The target is a bacterial transcriptional regulator of the MerR family. The site is a mostly helical surface together with the C-terminal tail of the chain shown, and the binder is an antibody Fv. Every structure here is a computed model, and every binding outcome is a prediction drawn from those models, not a measurement.

Target sequence: MPQQYYSVDQVAELLDLHVRTVRGYVRDGRLKATRIGKQYRIAREDLEAFTGRPAPSSSPSAGPERRQAEASVIVRIDAIGPEATMRLTNTVMAAIAHGQDGGERLRVETVYDEERAVLKVIILGGLDSTAELLKIVNALIEQPE

Starting Fv: VH: EVQLVESGGGLVQPGKSLKLSCEASGFTFSKTGMHWVRQAPGRGLESVAYISYNGKSSKYADAVKGRFTVSRDNAKNLLFLQMNILKSEDTAMYYCARSNNPFDYWGQGTMVTVSS VL: DIQMTQSPSSLPASLGDRVTINCQASQDVIYKLNWYQQKPGKAPKLLIYYVSQLADGVPSRFSGSGSGRDSSFTISSLESEDIGSYYCQQGLNYLYTFGPGTKLEIK

Modelled complex:
Amino acid sequence: MPQQYYSVDQVAELLDLHVRTVRGYVRDGRLKATRIGKQYRIAREDLEAFTGRPAPSSSPSAGPERRQAEASVIVRIDAIGPEATMRLTNTVMAAIAHGQDGGERLRVETVYDEERAVLKVIILGGLDSTAELLKIVNALIEQPE
Amino acid sequence: EVQLVESGGGLVQPGKSLKLSCEASGFTFSKTGMHWVRQAPGRGLESVAYISYNGKSSKYADAVKGRFTVSRDNAKNLLFLQMNILKSEDTAMYYCARSNNPFDYWGQGTMVTVSS
Amino acid sequence: DIQMTQSPSSLPASLGDRVTINCQASQDVIYKLNWYQQKPGKAPKLLIYYVSQLADGVPSRFSGSGSGRDSSFTISSLESEDIGSYYCQQGLNYLYTFGPGTKLEIK
Repeated sequence: MPQQYYSVDQVAELLDLHVRTVRGYVRDGRLKATRIGKQYRIAREDLEAFTGRPAPSSSPSAGPERRQAEASVIVRIDAIGPEATMRLTNTVMAAIAHGQDGGERLRVETVYDEERAVLKVIILGGLDSTAELLKIVNALIEQPE
Repeated sequence: EVQLVESGGGLVQPGKSLKLSCEASGFTFSKTGMHWVRQAPGRGLESVAYISYNGKSSKYADAVKGRFTVSRDNAKNLLFLQMNILKSEDTAMYYCARSNNPFDYWGQGTMVTVSS
Repeated sequence: DIQMTQSPSSLPASLGDRVTINCQASQDVIYKLNWYQQKPGKAPKLLIYYVSQLADGVPSRFSGSGSGRDSSFTISSLESEDIGSYYCQQGLNYLYTFGPGTKLEIK
């Protein structure tokens, strides 16, 4: 049977995020979940909507048309302070806003762990748009603080 | 409500010193880079100094290098500009500005007049 | 340092006109281009950030566009309250630098 529901722990493992972060997404409504007792259950379709990808247990499907490709990327940036994090995330969001004119939509989320000085940029969308955003991110991390 | 309030301006003779202060409130000052920006009467805006959120990095305009020192006290939410060896061309309104890029909040400024 | 230029330096215009101010940086600013309004005797006020984003409370008649080194700022229909000076500013490299300004006057 394909897995239809995921725990917060399973979602955190799949996305390489801290469980606290995934609980935040659920609390904020960014990731839909149903509470069963004291635990949340995330439906596969809601996880797929959040990530833009089929969950690991999804079945292959045949499309009637052209080949389609989507990317799900987590960029981990170490040794980044809160000032540089804000500048990078704001520029990423501006780049997305300019790139959305009539084309593919990217979903981008950022997670900053201040204690570890680690920023994760989560990018979901088409290959061309993701590749362009990755080039922008790389150019931004090469700038001196 | 974000507020930035400059103080310490005034009339001073060339070659003397003056120290400006900026008191910040309404945001997490210790996570925010800060700037001093000046404007000579009838002139445009000129960045003077930058200091990083933790105070470990600073930058200066060429015109003030070696004479001005920017500093901050994150425990007291204060930004400072020590201005030494003042020249008549330093006459300007001095603003502090918050820099999360853009300069979304500015103080009202404090006037520095350098004249004999 | 990133050098900024701005044109025109002075812009007389009539109420209701569409006005455009141009800004050029010495290098690609990677969307870190902002616009400020300064009314006489007042501190500058942020209008547009990251090329095209309106700051809170800024009327929709203001807009920005551009890419790479080149940006522009437009007022779709000039109002009397728009008198003042306008500055572009790069936010890529420290020190952040401003254009020389454009003085907008109602004729």

Numbering runs sequentially along each chain and follows no antibody scheme. Antibody residues are marked heavy or light, and all others belong to the target. Each design is made from the best one so far, the template.

In the starting model, the heavy chain lies against target Pro82, Glu83, Met86 and Arg87, with a salt bridge from heavy Lys31 to Glu114. The light chain follows the helix from Glu83 to His98 and also reaches Leu140 and the tail.

The first design makes light Tyr50→Phe in CDR-L2, where the tyrosine rests on target Asn90 and Ala94. Set against the template, its predicted binding is about the same, and the mutation is not kept. The new ring holds the same partners and its backbone hydrogen-bonds to His98, while light Ile30 loses Leu140. The hydroxyl seems to matter little in this setting.

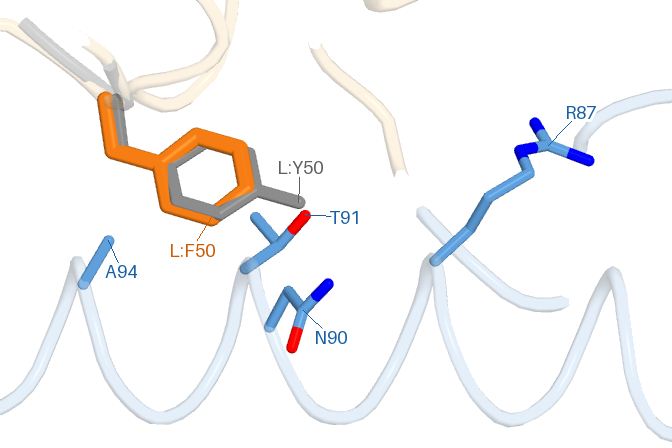
Light Tyr50→Phe, with the old side chain gray, the new one orange, and target Arg87, Asn90, Thr91 and Ala94 blue. Dashes in these pictures mark polar contacts in a single prediction; a bond that most other predictions lack is treated as absent in the text.

Next come heavy Asn100→Asp in CDR-H3, light Ile30→Tyr in CDR-L1 and light Asn93→Ser in CDR-L3. The first two original residues sit against target Met86 and Leu140 respectively, and the third grazes Gln143. Predicted binding is impaired, so the template stays. The variant cannot be placed reliably on the target, which leaves no contacts to show which mutation is responsible.

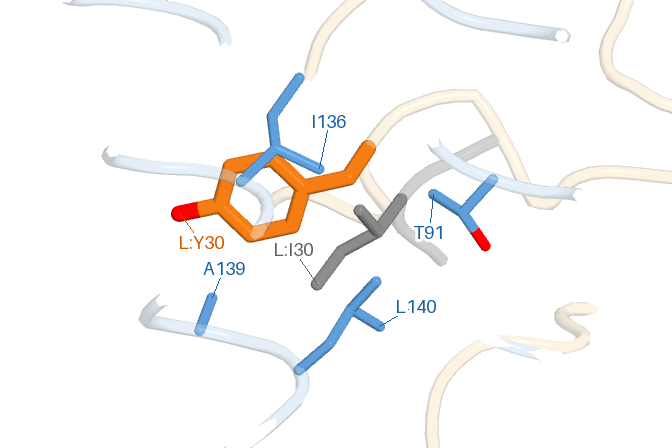
Light Ile30→Tyr beside target Thr91, Ile136, Ala139 and Leu140.

Heavy Asn100→Asp is then paired with light Tyr50→Phe, changing the residue on Met86 and the one on Asn90 and Ala94. Relative to the template, the pair is predicted to be detrimental, and it is dropped. No dependable complex emerges. Since the phenylalanine alone is neutral, suspicion falls on the new negative charge, alone or in combination, in these surroundings.

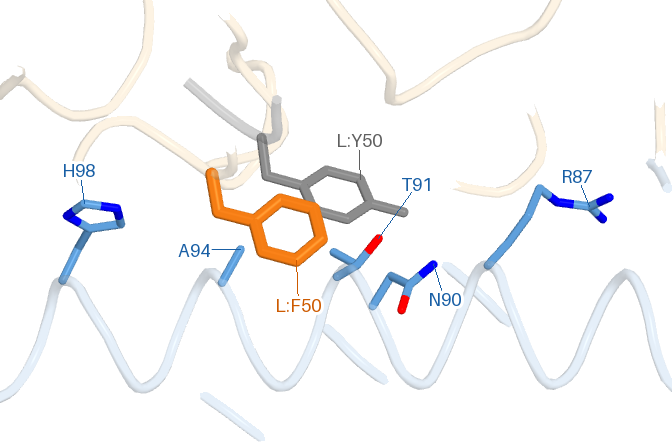
Light Tyr50→Phe with target Arg87, Asn90, Thr91, Ala94 and His98.

Another design combines heavy Thr32→Ser in CDR-H1 with heavy Phe103→Leu in CDR-H3. The threonine only brushes Glu83, and the phenylalanine has no consistent target contact. The pair is computed to harm binding and is set aside. Its placement is uncertain, and the old contacts do not explain the loss, though smaller side chains might support the loops less well.

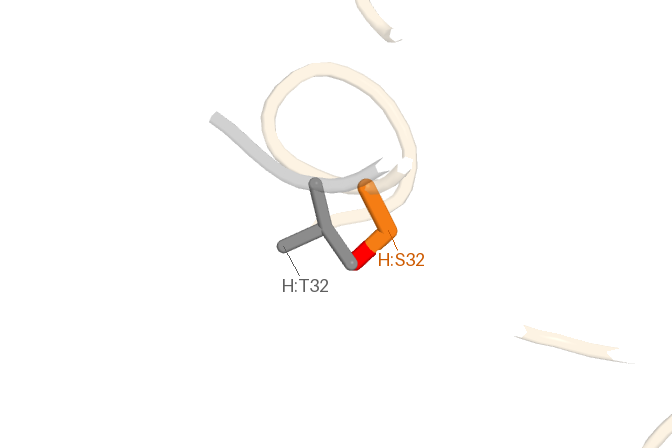
Heavy Thr32→Ser, with no target residue near enough to draw.

Light Ile30→Phe, light Asn93→Phe and light Tyr96→Phe are tried together. The isoleucine lies on Leu140, while the two CDR-L3 residues just reach Gln143 and Arg87 respectively. The prediction marks the set as affinity-reducing, and the template stands. With no trustworthy binding mode, I cannot separate the cost of added bulk from that of lost polar groups.

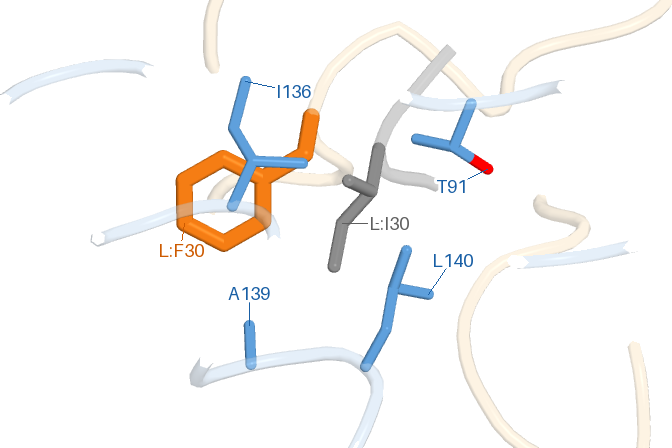
Light Ile30→Phe near target Thr91, Ile136, Ala139 and Leu140.

Heavy Tyr53→Gln in CDR-H2 comes with light Val51→Gly in CDR-L2. The tyrosine covers Pro82 and Glu83 and makes a backbone hydrogen bond to the latter, and the valine touches His98. Predicted affinity declines from the template, so neither is kept. The model finds no convincing orientation, plausibly because packing surface is removed at both ends of the site.

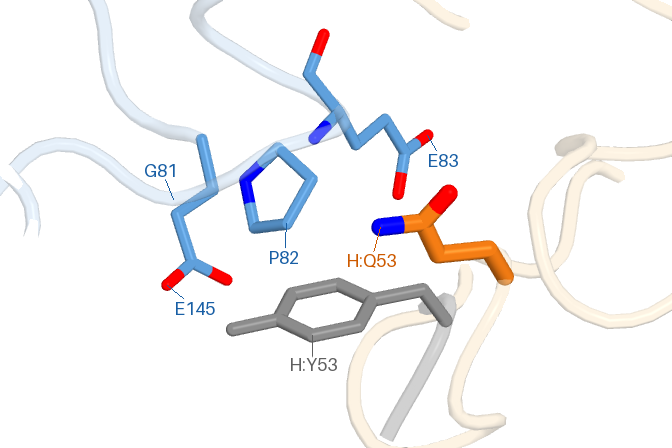
Heavy Tyr53→Gln with target Gly81, Pro82, Glu83 and Glu145.

Light Tyr94→Phe changes a CDR-L3 residue that hydrogen-bonds to Glu83 and Arg87 and leans on Arg87 and Glu145. Compared with the template, its predicted binding is superior, and it becomes the new template. The ring keeps its packing but loses both hydrogen bonds, and heavy Tyr50 stops packing against Glu83 while still hydrogen-bonding to it. These contacts do not explain a gain. Perhaps the hydroxyl's bonds fail to repay the cost of taking it out of water.

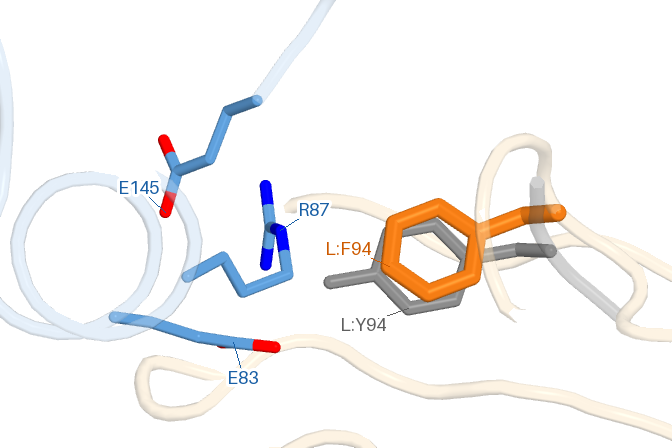
Light Tyr94→Phe among target Glu83, Arg87 and Glu145.

On this template, heavy Tyr50→Gly in CDR-H2 is combined with light Ile30→Asn. The tyrosine hydrogen-bonds to Glu83, and the isoleucine now contacts Ala139 and Leu140. Modelled binding is severely impaired, and the design is discarded. It has no reliable pose. Losing a partner for the carboxylate and putting an amide on a nonpolar patch could each contribute.

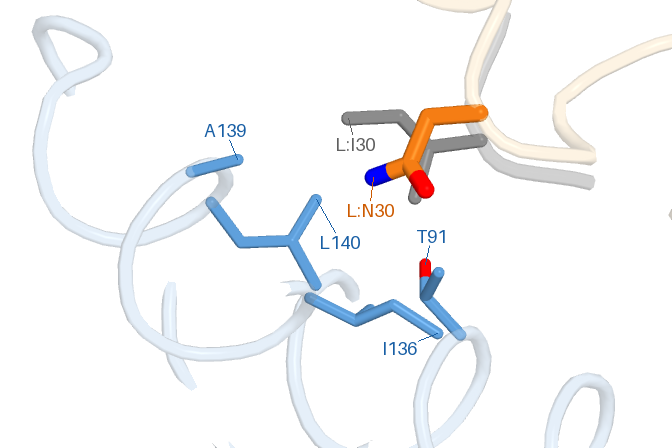
Light Ile30→Asn, overlaid on the template's pose, with target Ile136, Ala139 and Leu140.

Light Ile30→Trp alone changes that same contact with Ala139 and Leu140. It is expected to be strongly detrimental relative to the template, which is retained. The complex is no longer well defined. Tryptophan is amply hydrophobic, so I suspect its broad double ring is the wrong shape for the space beside this helix.

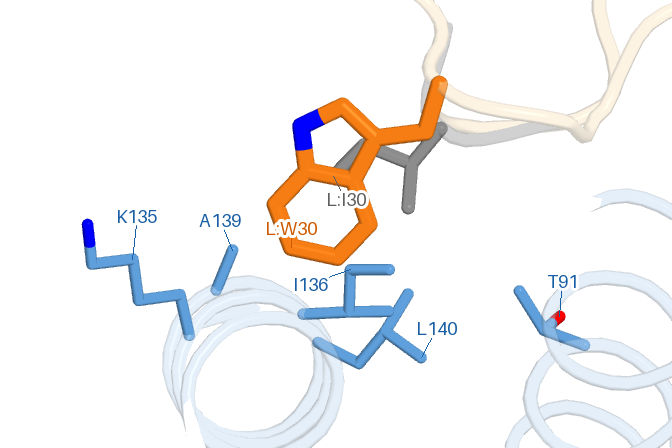
Light Ile30→Trp, overlaid on the template's pose, with target Lys135, Ile136, Ala139 and Leu140.

The next design carries heavy Gly33→Asn in CDR-H1, heavy Asn100→Leu, and light Tyr31→Asn in CDR-L1. The glycine skims Glu83, the asparagine now only skims Met86 and Asn90, and the tyrosine lies on Ala95 and His98. Together they do great harm to predicted binding and are not kept. No placement is credible, so crowding at the glycine and loss of the aromatic contact remain guesses.

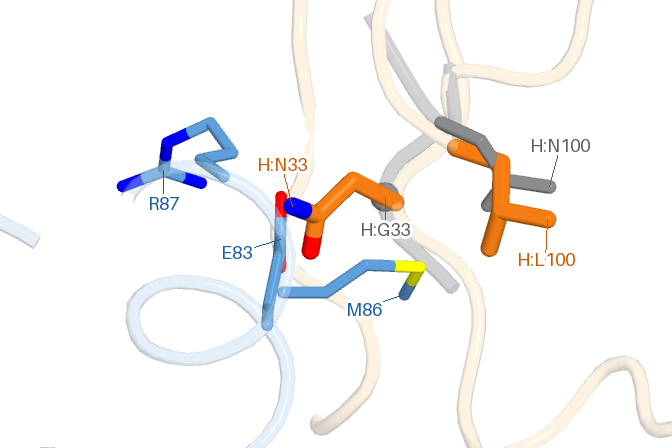
Heavy Asn100→Leu and heavy Gly33→Asn, overlaid on the template's pose, with target Glu83, Met86 and Arg87.

Heavy Gly33→Leu and light Tyr31→Trp revisit the glycine by Glu83 and the ring on Ala95 and His98. The pair is predicted to be sharply affinity-reducing, and the template is unchanged. Again the binding mode is unresolved. Both designs that give heavy Gly33 a side chain fare badly, suggesting little room there, but both also replace light Tyr31.

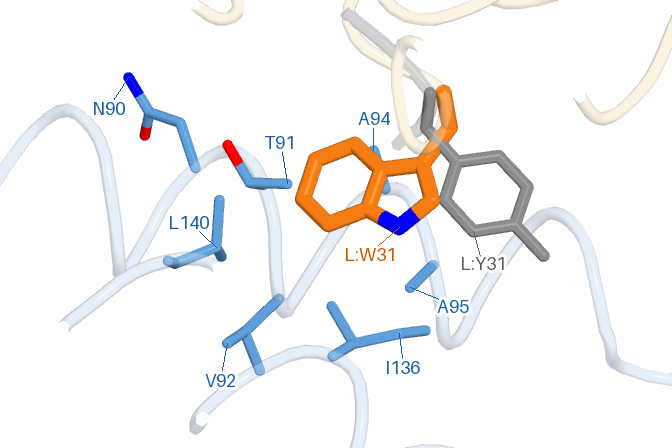
Light Tyr31→Trp, overlaid on the template's pose, with target Thr91, Ala94, Ala95 and Ile136.

Heavy Ser52→Asp, heavy Tyr53→Arg and heavy Asn100→Tyr follow. The serine is at the edge of Glu83, the tyrosine covers Pro82 and Glu83, and the asparagine lightly meets Met86 and Asn90. Computed affinity falls far below the template's, and all three are dropped. There is no firm complex to inspect, but an acid beside Glu83, loss of the ring on proline and extra bulk in CDR-H3 are all plausible costs.

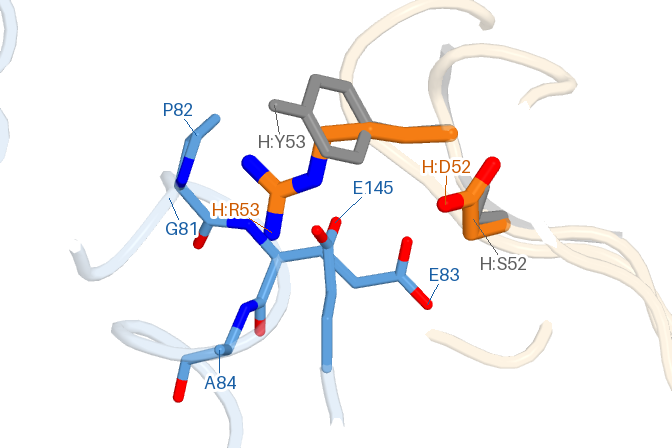
Heavy Tyr53→Arg and heavy Ser52→Asp, overlaid on the template's pose, with target Pro82, Glu83 and Glu145.

Heavy Asn100→Asp and light Tyr50→Phe return, now with light Lys32→Val in CDR-L1. The asparagine is marginal to Met86 and Asn90, and the tyrosine rests on Asn90 and Ala94. The lysine contacts and hydrogen-bonds to Thr91, close to the like charge of Arg87. Set against the template, predicted binding is far superior, and this design takes its place.

Light Phe50 now spreads over Thr91, Ala94, Ala95, His98 and Ile136, while light Val32 and heavy Asp100 make only glancing contact. Light Tyr31 trades Ala95 for Glu132, light Tyr49 reaches Ala94, and heavy Tyr50 packs against Glu83 again. Light Ile30 loses Leu140, and light Leu92 loses Gln143. My reading is that removing the lysine relieves repulsion and lets the ring settle on a largely nonpolar patch. The other two mutations were unfavorable together earlier, but that design also lacked light Phe94, so the valine cannot take sole credit.

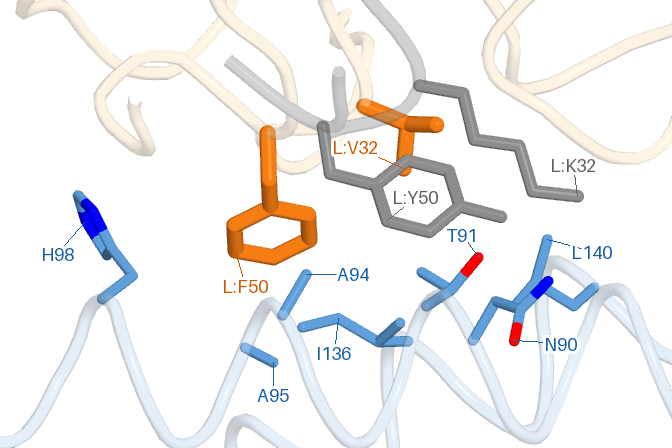
Light Tyr50→Phe and light Lys32→Val with target Thr91, Ala94, Ala95, His98 and Ile136.

From here, heavy Tyr50→Leu joins light Tyr31→Arg and light Val32→Leu. The heavy tyrosine lies against Glu83 and hydrogen-bonds to it and to the Glu145 backbone. The light tyrosine touches His98 and Glu132, and the valine grazes Thr91. Binding is badly impaired in the prediction, so the template holds. The Fv has no settled position. Leucine cannot replace the heavy tyrosine's hydrogen bonds, although either light mutation may also hurt.

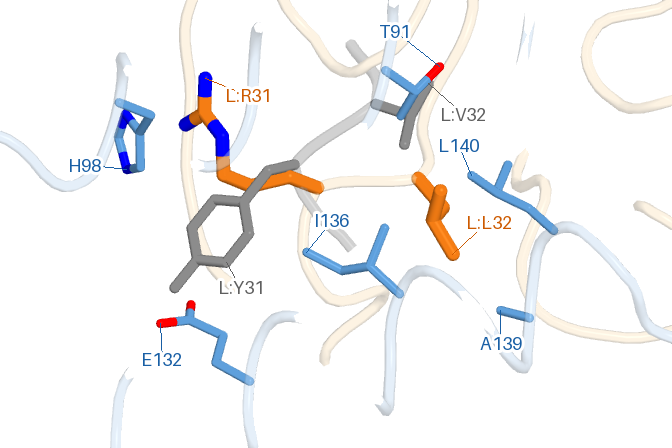
Light Tyr31→Arg and light Val32→Leu with target Thr91, His98, Glu132 and Ile136.

Heavy Thr32→Ser is next combined with two reversions, light Phe50→Tyr and light Phe94→Tyr. The threonine brushes Glu83, light Phe50 occupies the patch around Ala94 and Ala95, and light Phe94 lies on Arg87 and Gln143, with a backbone hydrogen bond to the latter. Relative to the template, the set is predicted to be highly detrimental and is not adopted.

Light Tyr50 retreats to Asn90, Thr91 and Ala94, and light Tyr94 regains its bond to Glu83 but leaves Gln143. Light-chain contacts from neighboring residues to Glu132, Ala94 and Ala97 disappear. New backbone bonds from light Gly91 and light Leu92 to Arg87, and light Val51 against His98, evidently do not compensate. The hydroxyls may favor a poorer seating, though the serine appears in an earlier losing design too.

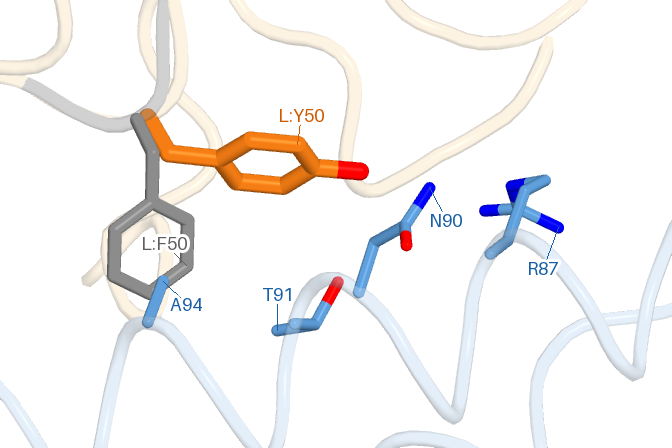
Light Phe50→Tyr, with the template overlaid on the new pose, beside target Arg87, Asn90, Thr91 and Ala94.

Heavy Ser57→Asp in CDR-H2 is paired with light Ile30→Tyr. The serine scarcely reaches Pro144, and the isoleucine now sits on Ile136. The pair benefits predicted binding and is carried forward as the template. The aspartate lies against Glu145 and the tyrosine against Lys135 and Ala139. Arg87 gains hydrogen bonds from light Tyr96 and the backbone of light Leu92, which also meets Leu140.

Two adjacent acids are no obvious advantage, so the ring's packing and the closer CDR-L3 contacts seem likelier causes, though neither mutation is isolated. The same tyrosine was part of a losing design earlier, with different companions and different neighbors.

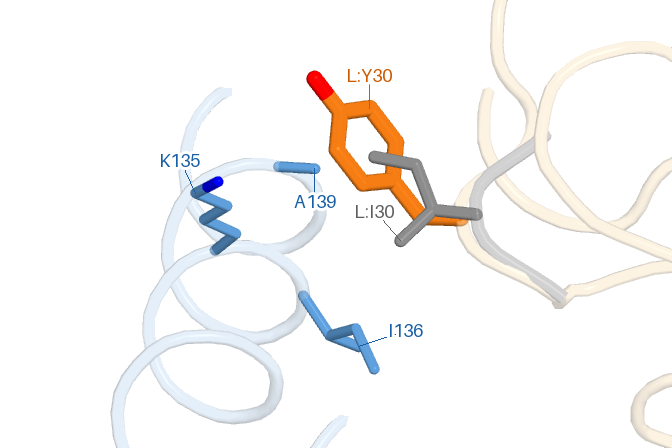
Light Ile30→Tyr with target Lys135, Ile136 and Ala139.

Heavy Tyr50→Val replaces the ring that contacts and hydrogen-bonds to Glu83. Predicted affinity declines steeply from the template, and the mutation is rejected. No secure pose remains. Valine has neither the reach nor the hydroxyl to engage the glutamate, an explanation that also fits the glycine and leucine designs.

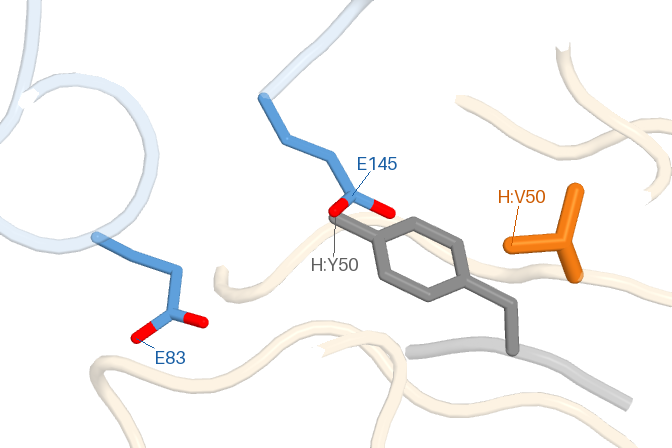
Heavy Tyr50→Val with target Glu83 and Glu145.

The best design overall carries heavy Ser57→Asp and Asn100→Asp, with light Ile30→Tyr, Lys32→Val, Tyr50→Phe and Tyr94→Phe. It is predicted to bind far better than the start, with a confidently modelled interface.

Final Fv: VH: EVQLVESGGGLVQPGKSLKLSCEASGFTFSKTGMHWVRQAPGRGLESVAYISYNGKDSKYADAVKGRFTVSRDNAKNLLFLQMNILKSEDTAMYYCARSDNPFDYWGQGTMVTVSS VL: DIQMTQSPSSLPASLGDRVTINCQASQDVYYVLNWYQQKPGKAPKLLIYFVSQLADGVPSRFSGSGSGRDSSFTISSLESEDIGSYYCQQGLNFLYTFGPGTKLEIK

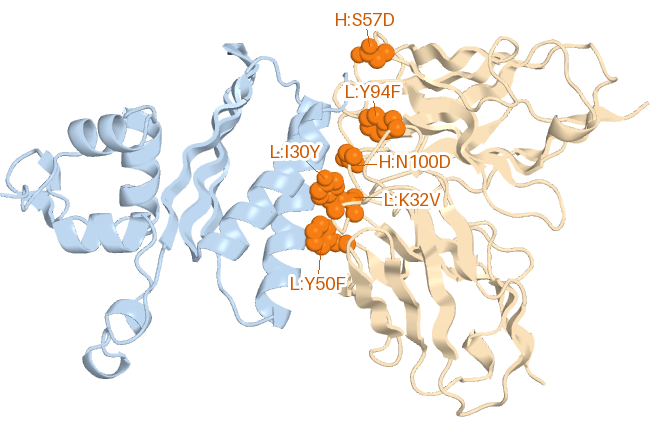
The whole final complex, with the target pale blue, the binder pale orange, and side chains that differ from the start as orange spheres.

For this target, the predictions favor tyrosine at heavy 50 to hydrogen-bond to Glu83, supported by heavy Tyr53 over Pro82 and heavy Lys31 paired with Glu114. They favor phenylalanine at light 94 against Arg87, with hydrogen bonds to that arginine coming from elsewhere in CDR-L3. They also favor, as a set, phenylalanine at light 50 on the Ala94 and Ala95 patch, a small uncharged residue at light 32 and aspartate at heavy 100. On that background, tyrosines at light 30 and light 31 suit the helix from Glu132 to Ala139, alongside aspartate at heavy 57 by the tail.

The clearest predicted liabilities are a short aliphatic residue at heavy 50 and tryptophan at light 30. With less certainty, because the mutations come in groups, the predictions also argue against a side chain at heavy 33, replacing heavy Tyr53 or light Tyr31, and positive charge near target Arg87.